# Nanobody substitutions against a winged helix-turn-helix regulator

The nanobody covers a mixed surface on its target, a winged helix-turn-helix transcriptional regulator from Bacillota. The site takes in strands bearing aromatic and aliphatic side chains, neighboring loops and a charged stretch of helix.

Target sequence: MTAYEEKKELPACPVATSVSLIGGKWKLLIRYLKSCTLRFNELQRDLDGISQKVLTDSLRQMIDDGLVYRIDYHENPPRVDYGLTDLGKDMMPIINALADFGNYYKTIVE

Starting nanobody: QVQLVESGGGLVQPGGSLRLSCVASGFTRSERGRLLTGWFRQAPGKEREGLSLIGGGPRGYTSYSDSVKGRFTISRDNAKNTVYLQMNSLKPEDTAVYYCVAFNEGAPDIPLYWGQGTQVTVSS

Structure prediction before any mutation:
């Protein structure tokens, strides 16, 4: 049992559980959390086209799911950084497999 | 009481190496398995910069900032409750106070624990 388990009802099917963690276009932003600390603005810039609201909501959901950590330095002006937890890093082979299939699929349907 | 104690800082010439140690105490065995532990630094007039983190669980994944990737290596000795930062190919730009940090991953309300810092000076 991980430190990230919460009182949250999960789908009974294991595949559905995994899909719920990566659901939504922008949750795949996990691929861009490569440094141990990244600022919100750095991440928003790397994800050209993402609104501040969508990035905020996506990060919140991934923190709640235990995939992303948030470092609050409690400074003035405020400073916050983001990065991947060990559980988030365990998702990377899955995300990479999805990307590989997606690239292959594009070659078929072009 | 939770404590992080750094050691291994000092003066070194450019191109040299140092190994920093951080001994953690006051955490239970269960807590240690859930901690991210690692290193930040702060040069004069600059913000604290995250350098490297290592997970506390069996996976023990490591991560690095781009500024130190390839030169610095983080490692862990669970028997000694110690995390190390091996710093190679040091440059004057690496001159800073180096801090050990620990926090529980995946929980937004978990406080950060900081050591007191150890000075590293890279100079001729």
């Amino acid at each position: 049992m991980t430190a990230y388990e919460e009182k949250k009802e999960l789908p009974a099917c294991p595949v559905a559980t995994s899909v719920s963690l990566i659901g939504g276009k922008w949750k795949l932003l996990i691929r861009y959390l490569k440094s141990c600390t990244l600022r919100f603005n750095e991440l928003q810039r790397d994800l050209d086209g993402i609104s501040q609201k969508v990035l905020t909501d996506s990060l919140r959901q991934m923190i709640d799911d235990g995939l992303v950590y948030r470092i609050d330095y409690h400074e003035n002006p405020p400073r916050v950084d983001y990065g991947l937890t060990d559980l988030g890093k365990d998702m990377m082979p899955i995300i990479n497999a999805l990307a590989d299939f997606g690239n292959y699929y594009k070659t078929i349907v072009e | 009481q939770v404590q992080l104690v750094e050691s291994g800082g000092g003066l070194v010439q450019p191109g040299g190496s140092l190994r920093l140690s951080c001994v953690a105490s006051g955490f239970t065995r269960s807590e240690r398995g859930r901690l991210l532990t690692g290193w930040f630094r702060q040069a004069p007039g600059k913000e604290r910069e995250g350098l490297s983190l290592i997970g506390g669980g069996p996976r023990g994944y490591t991560s690095y900032s781009d500024s130190v990737k390839g030169r610095f290596t983080i490692s862990r000795d669970n028997a000694k409750n110690t995390v190390y930062l091996q710093m190679n190919s040091l440059k004057p730009e690496d001159t800073a106070v180096y801090y050990c940090v620990a926090f529980n991953e995946g929980a937004p309300d978990i406080p950060l624990y900081w050591g007191q810092g150890t000075q590293v000076t890279v100079s001729s």

None of these designs has been made or tested, and all structures and binding effects are predictions. Numbering is sequential along each chain and follows no antibody scheme. Each design alters the current lead, and only improvements are carried forward.

## G106Y

Gly106, in the binder's CDR3 loop, has no stable contact with the target. Does tyrosine here tend to improve or spoil binding?

Prediction: It tends to spoil it. No reliable bound structure emerges, so contacts cannot explain the loss.

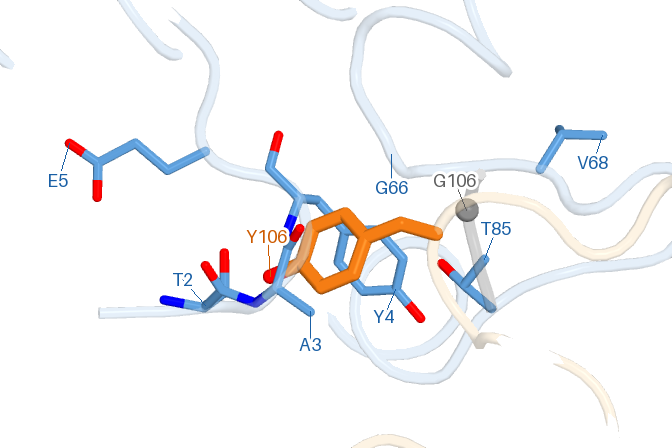
G106Y is overlaid on the earlier pose near target Tyr4, Gly66 and Thr85, with the old residue gray, the new orange and the target's blue. Here and below, any dashes link polar atoms that lie close in one sampled model; a bond that most other predictions lack is treated as absent in the text.

## L112H

Leu112 in CDR3 rests against target Ile71. Does the histidine variant bind less well than the current lead?

Prediction: Yes, far less well. Its placement is uncertain, but a polar ring is probably a poor partner for isoleucine.

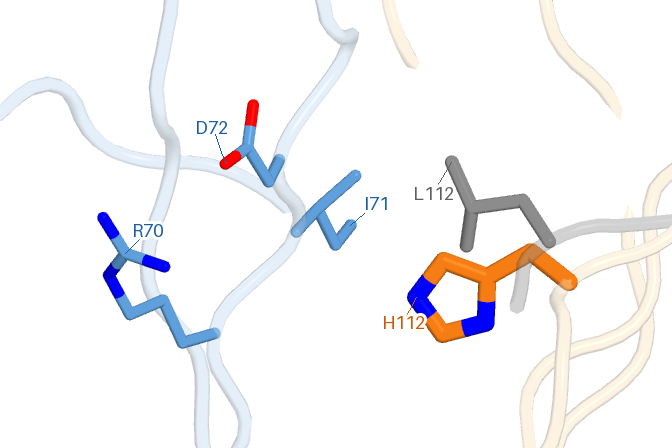
L112H is superimposed on the earlier pose beside target Arg70, Ile71 and Asp72.

## R34L

Arg34 in CDR1 leans on target Ala3. Is leucine an improvement?

Prediction: No, a step backward, with no dependable pose. Leucine could also pack against alanine, so arginine's reach or charge may matter.

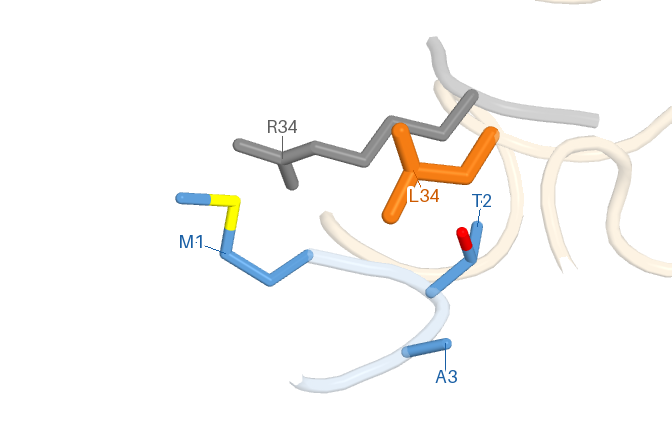
R34L appears with target Met1, Thr2 and Ala3.

## G57K

Gly57 in CDR2 grazes target Asp86. Does lysine tend to help or harm binding?

Prediction: It harms it greatly. The complex is unresolved. Despite the opposite charge nearby, the loop may need glycine's small size or flexibility.

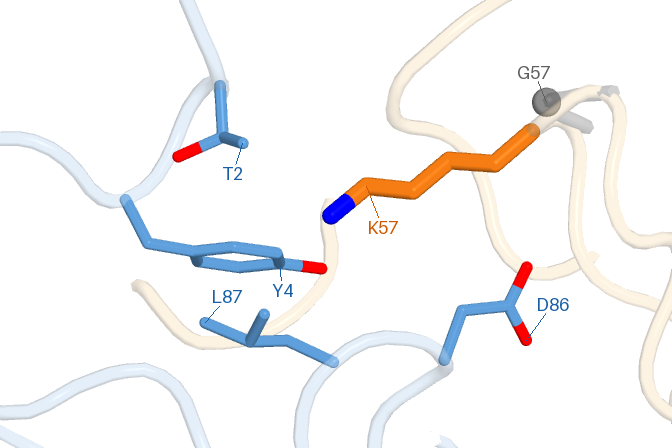
G57K is overlaid on the earlier pose near target Tyr4, Asp86 and Leu87.

## F103V

Phe103 in CDR3 lies against the target's strand residues Tyr69 and Ile71. Does the valine variant bind less well?

Prediction: Yes, much less well, and without a convincing pose. Valine is probably too short to cover both partners.

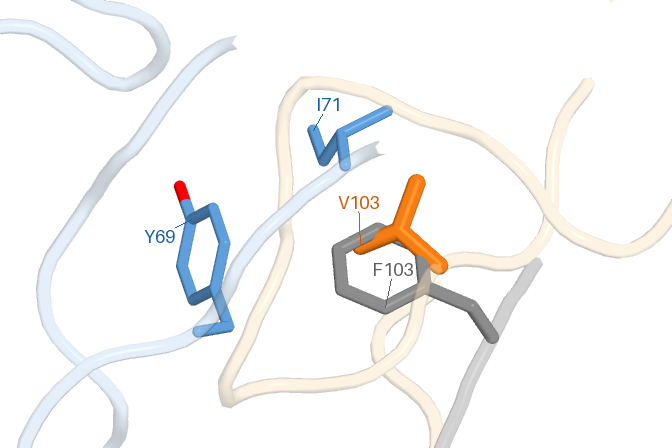
V103, from F103V, is placed on the earlier pose beside target Tyr69 and Ile71.

## Y61R

Tyr61 in CDR2 sits against the target helix at Asp86, Lys89 and Asp90, and hydrogen-bonds to Asp90. Does arginine improve on the current lead?

Prediction: No, it is a setback. Its contacts are uncertain, but another positive charge may sit badly near target Lys89 and binder Arg59, which already pairs with Asp90.

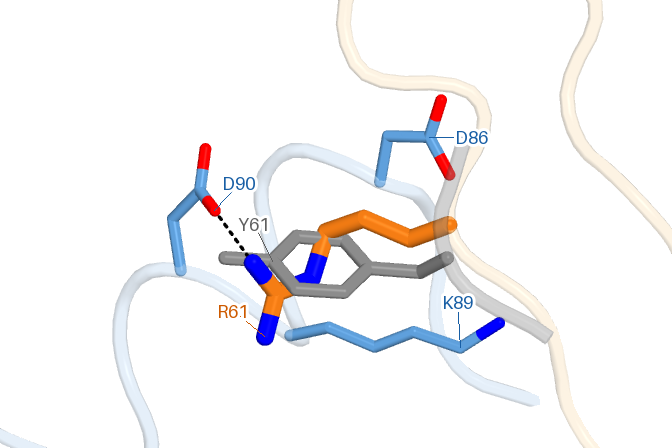
Y61R is shown with target Asp86, Lys89 and Asp90.

## E105Q

Glu105 in CDR3 touches target Thr85 and hydrogen-bonds to target Tyr4 and the backbone of Asp86, whose acidic side chain is close by. Does glutamine tend to improve or spoil binding?

Prediction: It tends to improve it, and E105Q joins the current lead. Gln105 loses the Tyr4 bond but keeps the Thr85 contact and the backbone bond. It also packs against Asp86 and hydrogen-bonds to its side chain. The amide likely helps by replacing a repelling charge with a hydrogen-bond donor of similar size.

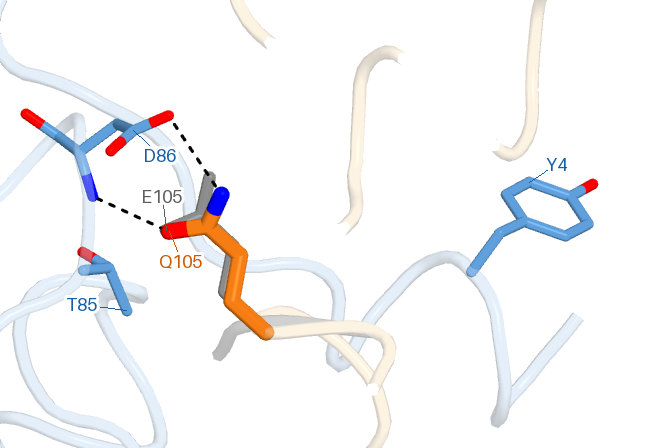
E105Q appears with target Tyr4, Thr85 and Asp86.

## Y61G

The binder's Tyr61 still contacts target Asp86, Lys89 and Asp90. Does the design bind less well with glycine there?

Prediction: No, about as well, so tyrosine stays. Gly61 only brushes Asp86 and Lys89. The ring seems dispensable, suggesting that arginine's penalty comes from what it introduces.

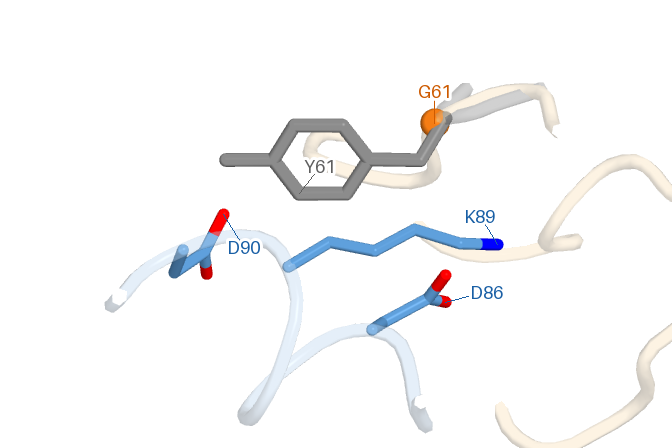
Y61G is shown beside target Asp86, Lys89 and Asp90.

## F103L

The ring of binder Phe103 spans target Tyr69 and Ile71. Is leucine an improvement?

Prediction: No, a large step backward, with no trustworthy pose. Since valine and leucine both fare badly, this patch probably needs a broad, flat ring as well as hydrophobicity.

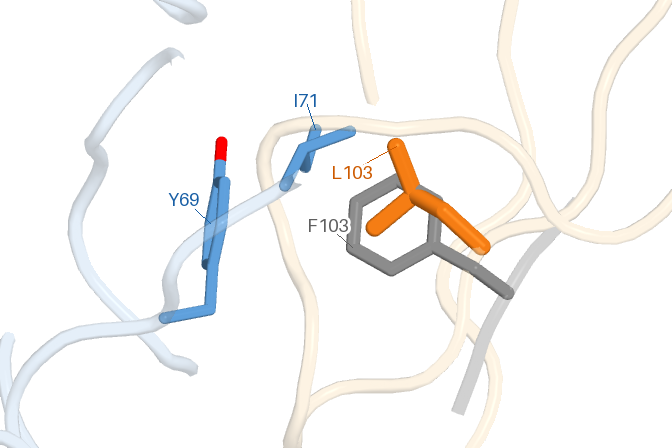
F103L is overlaid on the earlier pose beside target Tyr69 and Ile71.

## G106Y alongside Gln105

The binder's Gly106, still without a lasting target contact, now follows Gln105. Does tyrosine tend to help or harm binding in this setting?

Prediction: It tends to help, and G106Y is carried forward. Tyr106 nestles against target Tyr4, Gly66, Thr85 and Leu87 and hydrogen-bonds to the Leu87 backbone. Elsewhere, binder Glu47 comes near the like charge of target Glu75.

The same substitution loses ground beside Glu105, so its value depends on its neighbor. Gln105 may seat the loop so that the ring can reach these partners.

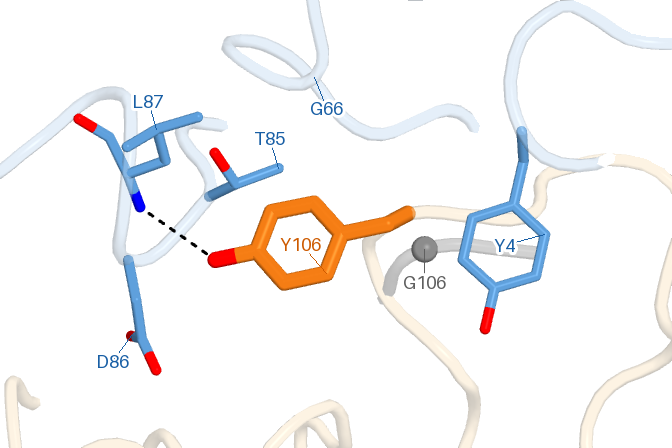
G106Y appears among target Tyr4, Gly66, Thr85, Asp86 and Leu87.

## R29S

Arg29 in CDR1 has no regular partner on the target. Does the serine variant bind less well?

Prediction: No, about as well, and arginine remains. Serine finds no partner either, consistent with a position outside the interface.

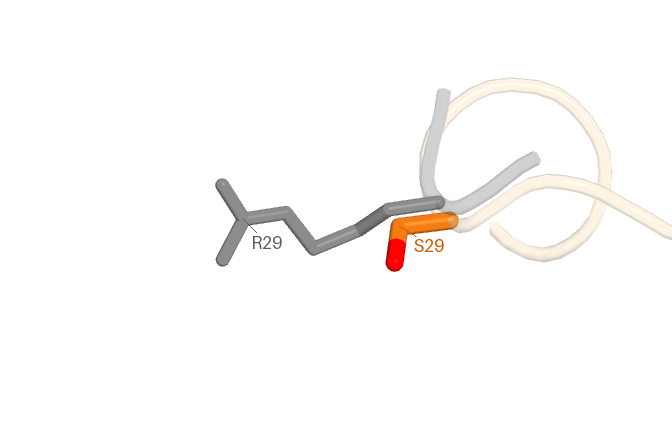
R29S is shown with no target residue near enough to draw.

## G55K

Gly55 in CDR2 lightly touches target Asp86. Does lysine improve on the current lead?

Prediction: No, it falls far behind, and its docking is uncertain. As at position 57, a long side chain may crowd the interface or distort the loop.

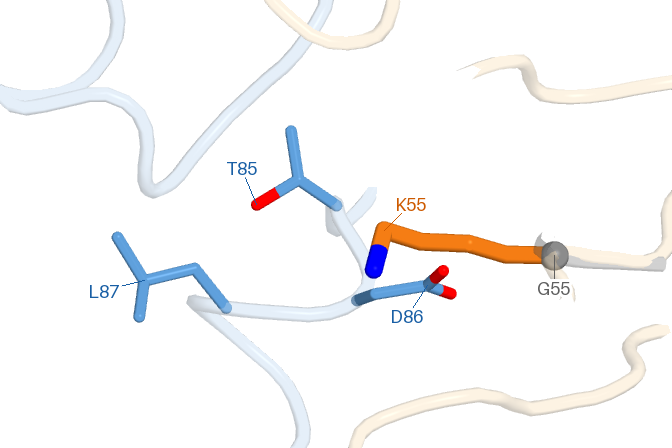
G55K is superimposed on the earlier pose near target Thr85, Asp86 and Leu87.

## N104D

Asn104 lies between Phe103 and Gln105 in CDR3, with no persistent target contact. Does aspartate tend to improve or spoil binding?

Prediction: It spoils it badly, leaving no clear pose. Direct contacts do not explain this, though the new charge might disturb the loop that positions both neighbors.

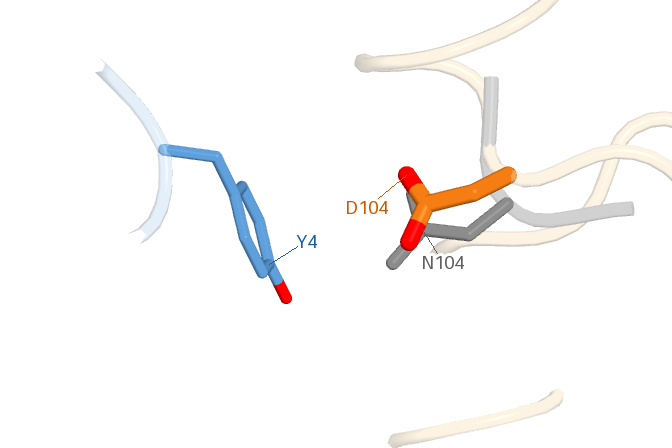
N104D is overlaid on the earlier pose near target Tyr4.

## Y106R

The binder's Tyr106 meets target Tyr4, Gly66, Thr85 and Leu87, bonding to the Leu87 backbone. Does the arginine variant bind less well?

Prediction: Yes, less well. Arg106 merely skims Tyr4, and a backbone hydrogen bond between binder Gly57 and target Asp86 disappears. Binder Arg48 gains a salt bridge to target Glu75 and binder Leu112 reaches target Tyr73, but these apparently cannot replace the ring's fit.

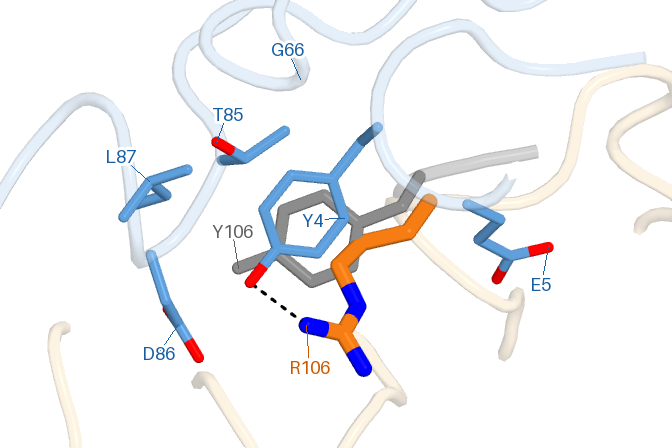
Y106R appears with target Tyr4, Gly66, Thr85 and Leu87.

## P111K

Pro111 in CDR3 makes no sustained contact with the target. Is lysine an improvement?

Prediction: Yes, an improvement, and P111K is kept. Lys111 has no steady partner either, but binder Ile110 now meets target Tyr69, and binder Leu112 adds target Tyr73. The benefit looks indirect: removing proline's backbone constraint may let the flanking side chains settle onto the target.

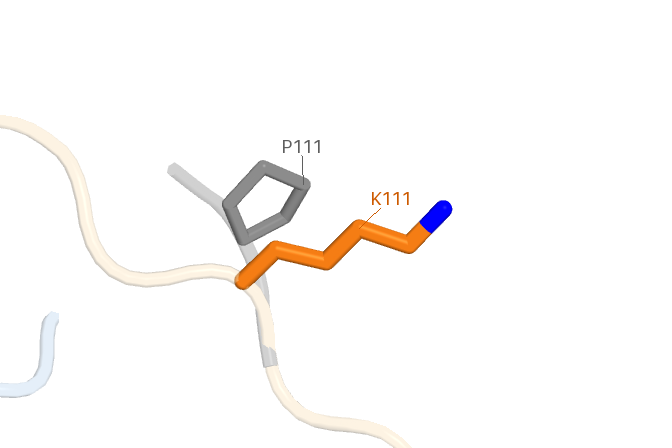
P111K is shown with no target residue within drawing range.

## Y61Q

The binder's Tyr61 lies along target Asp86, Lys89 and Asp90, hydrogen-bonding to the last. Does glutamine tend to help or harm binding?

Prediction: It seems to do neither, so tyrosine is retained. Gln61 touches Lys89 and hydrogen-bonds to Asp90 and the Asp86 backbone. With glycine also tolerated, contacts from this position probably add little.

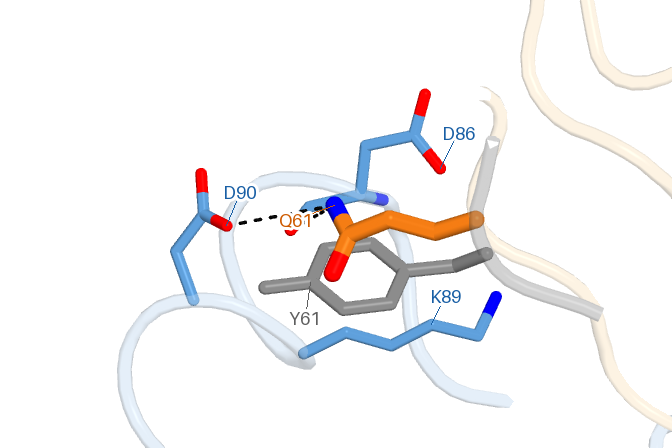
Y61Q appears beside target Asp86, Lys89 and Asp90.

## L112E

The binder's Leu112 now rests on target Ile71 and Tyr73. Does the glutamate variant bind less well?

Prediction: Yes, far less well. Glu112 hardly reaches target Ile71 and Asp72. As with histidine, lost nonpolar packing is the likely cause, perhaps compounded here by repulsion from Asp72.

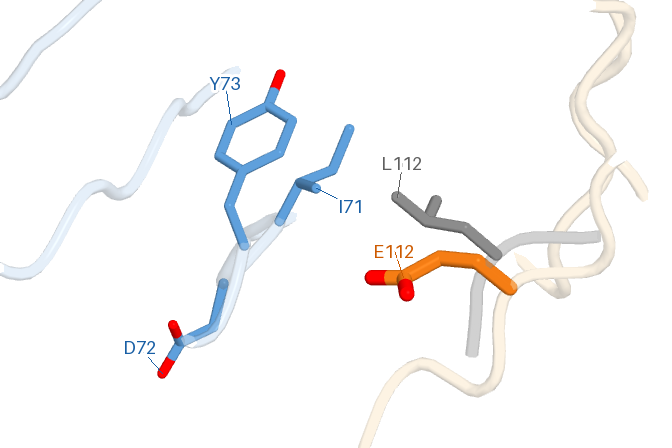
L112E is shown with target Ile71, Asp72 and Tyr73.

## E105Q, G106Y and P111K together

The best design of the series carries these three substitutions. It is predicted to bind far better than the start, with a confidently modelled interface.

Final nanobody: QVQLVESGGGLVQPGGSLRLSCVASGFTRSERGRLLTGWFRQAPGKEREGLSLIGGGPRGYTSYSDSVKGRFTISRDNAKNTVYLQMNSLKPEDTAVYYCVAFNQYAPDIKLYWGQGTQVTVSS

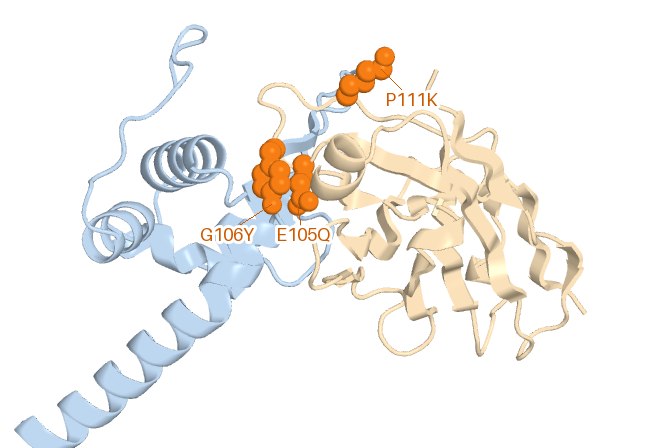
The whole complex shows the target in pale blue and the binder in pale orange, with the E105Q, G106Y and P111K side chains as orange spheres.

## What does this target want from a binder?

The predictions favor a CDR3 that covers two patches. Against target Tyr69, Ile71 and Tyr73, they favor an aromatic ring at binder position 103 and a nonpolar side chain at 112, with lysine preferred to proline at 111. Around target Thr85, Asp86 and Leu87, they favor a neutral amide at binder position 105 and, once that is present, tyrosine at 106.

The modelled interface also includes salt bridges from binder Glu47 to target Arg39 and Arg79, and from binder Arg59 to target Asp90, though no substitution probes their worth. Binder position 29 tolerates serine, and 61 tolerates glycine or glutamine.

Elsewhere in the binder, the predictions favor keeping Arg34, Gly55, Gly57 and Asn104. They argue against smaller aliphatic residues at 103, polar or charged ones at 112, acids at 104 or 105, and arginine at 61 or 106. They also discourage lysine at 55 or 57, even with the target's Asp86 close by.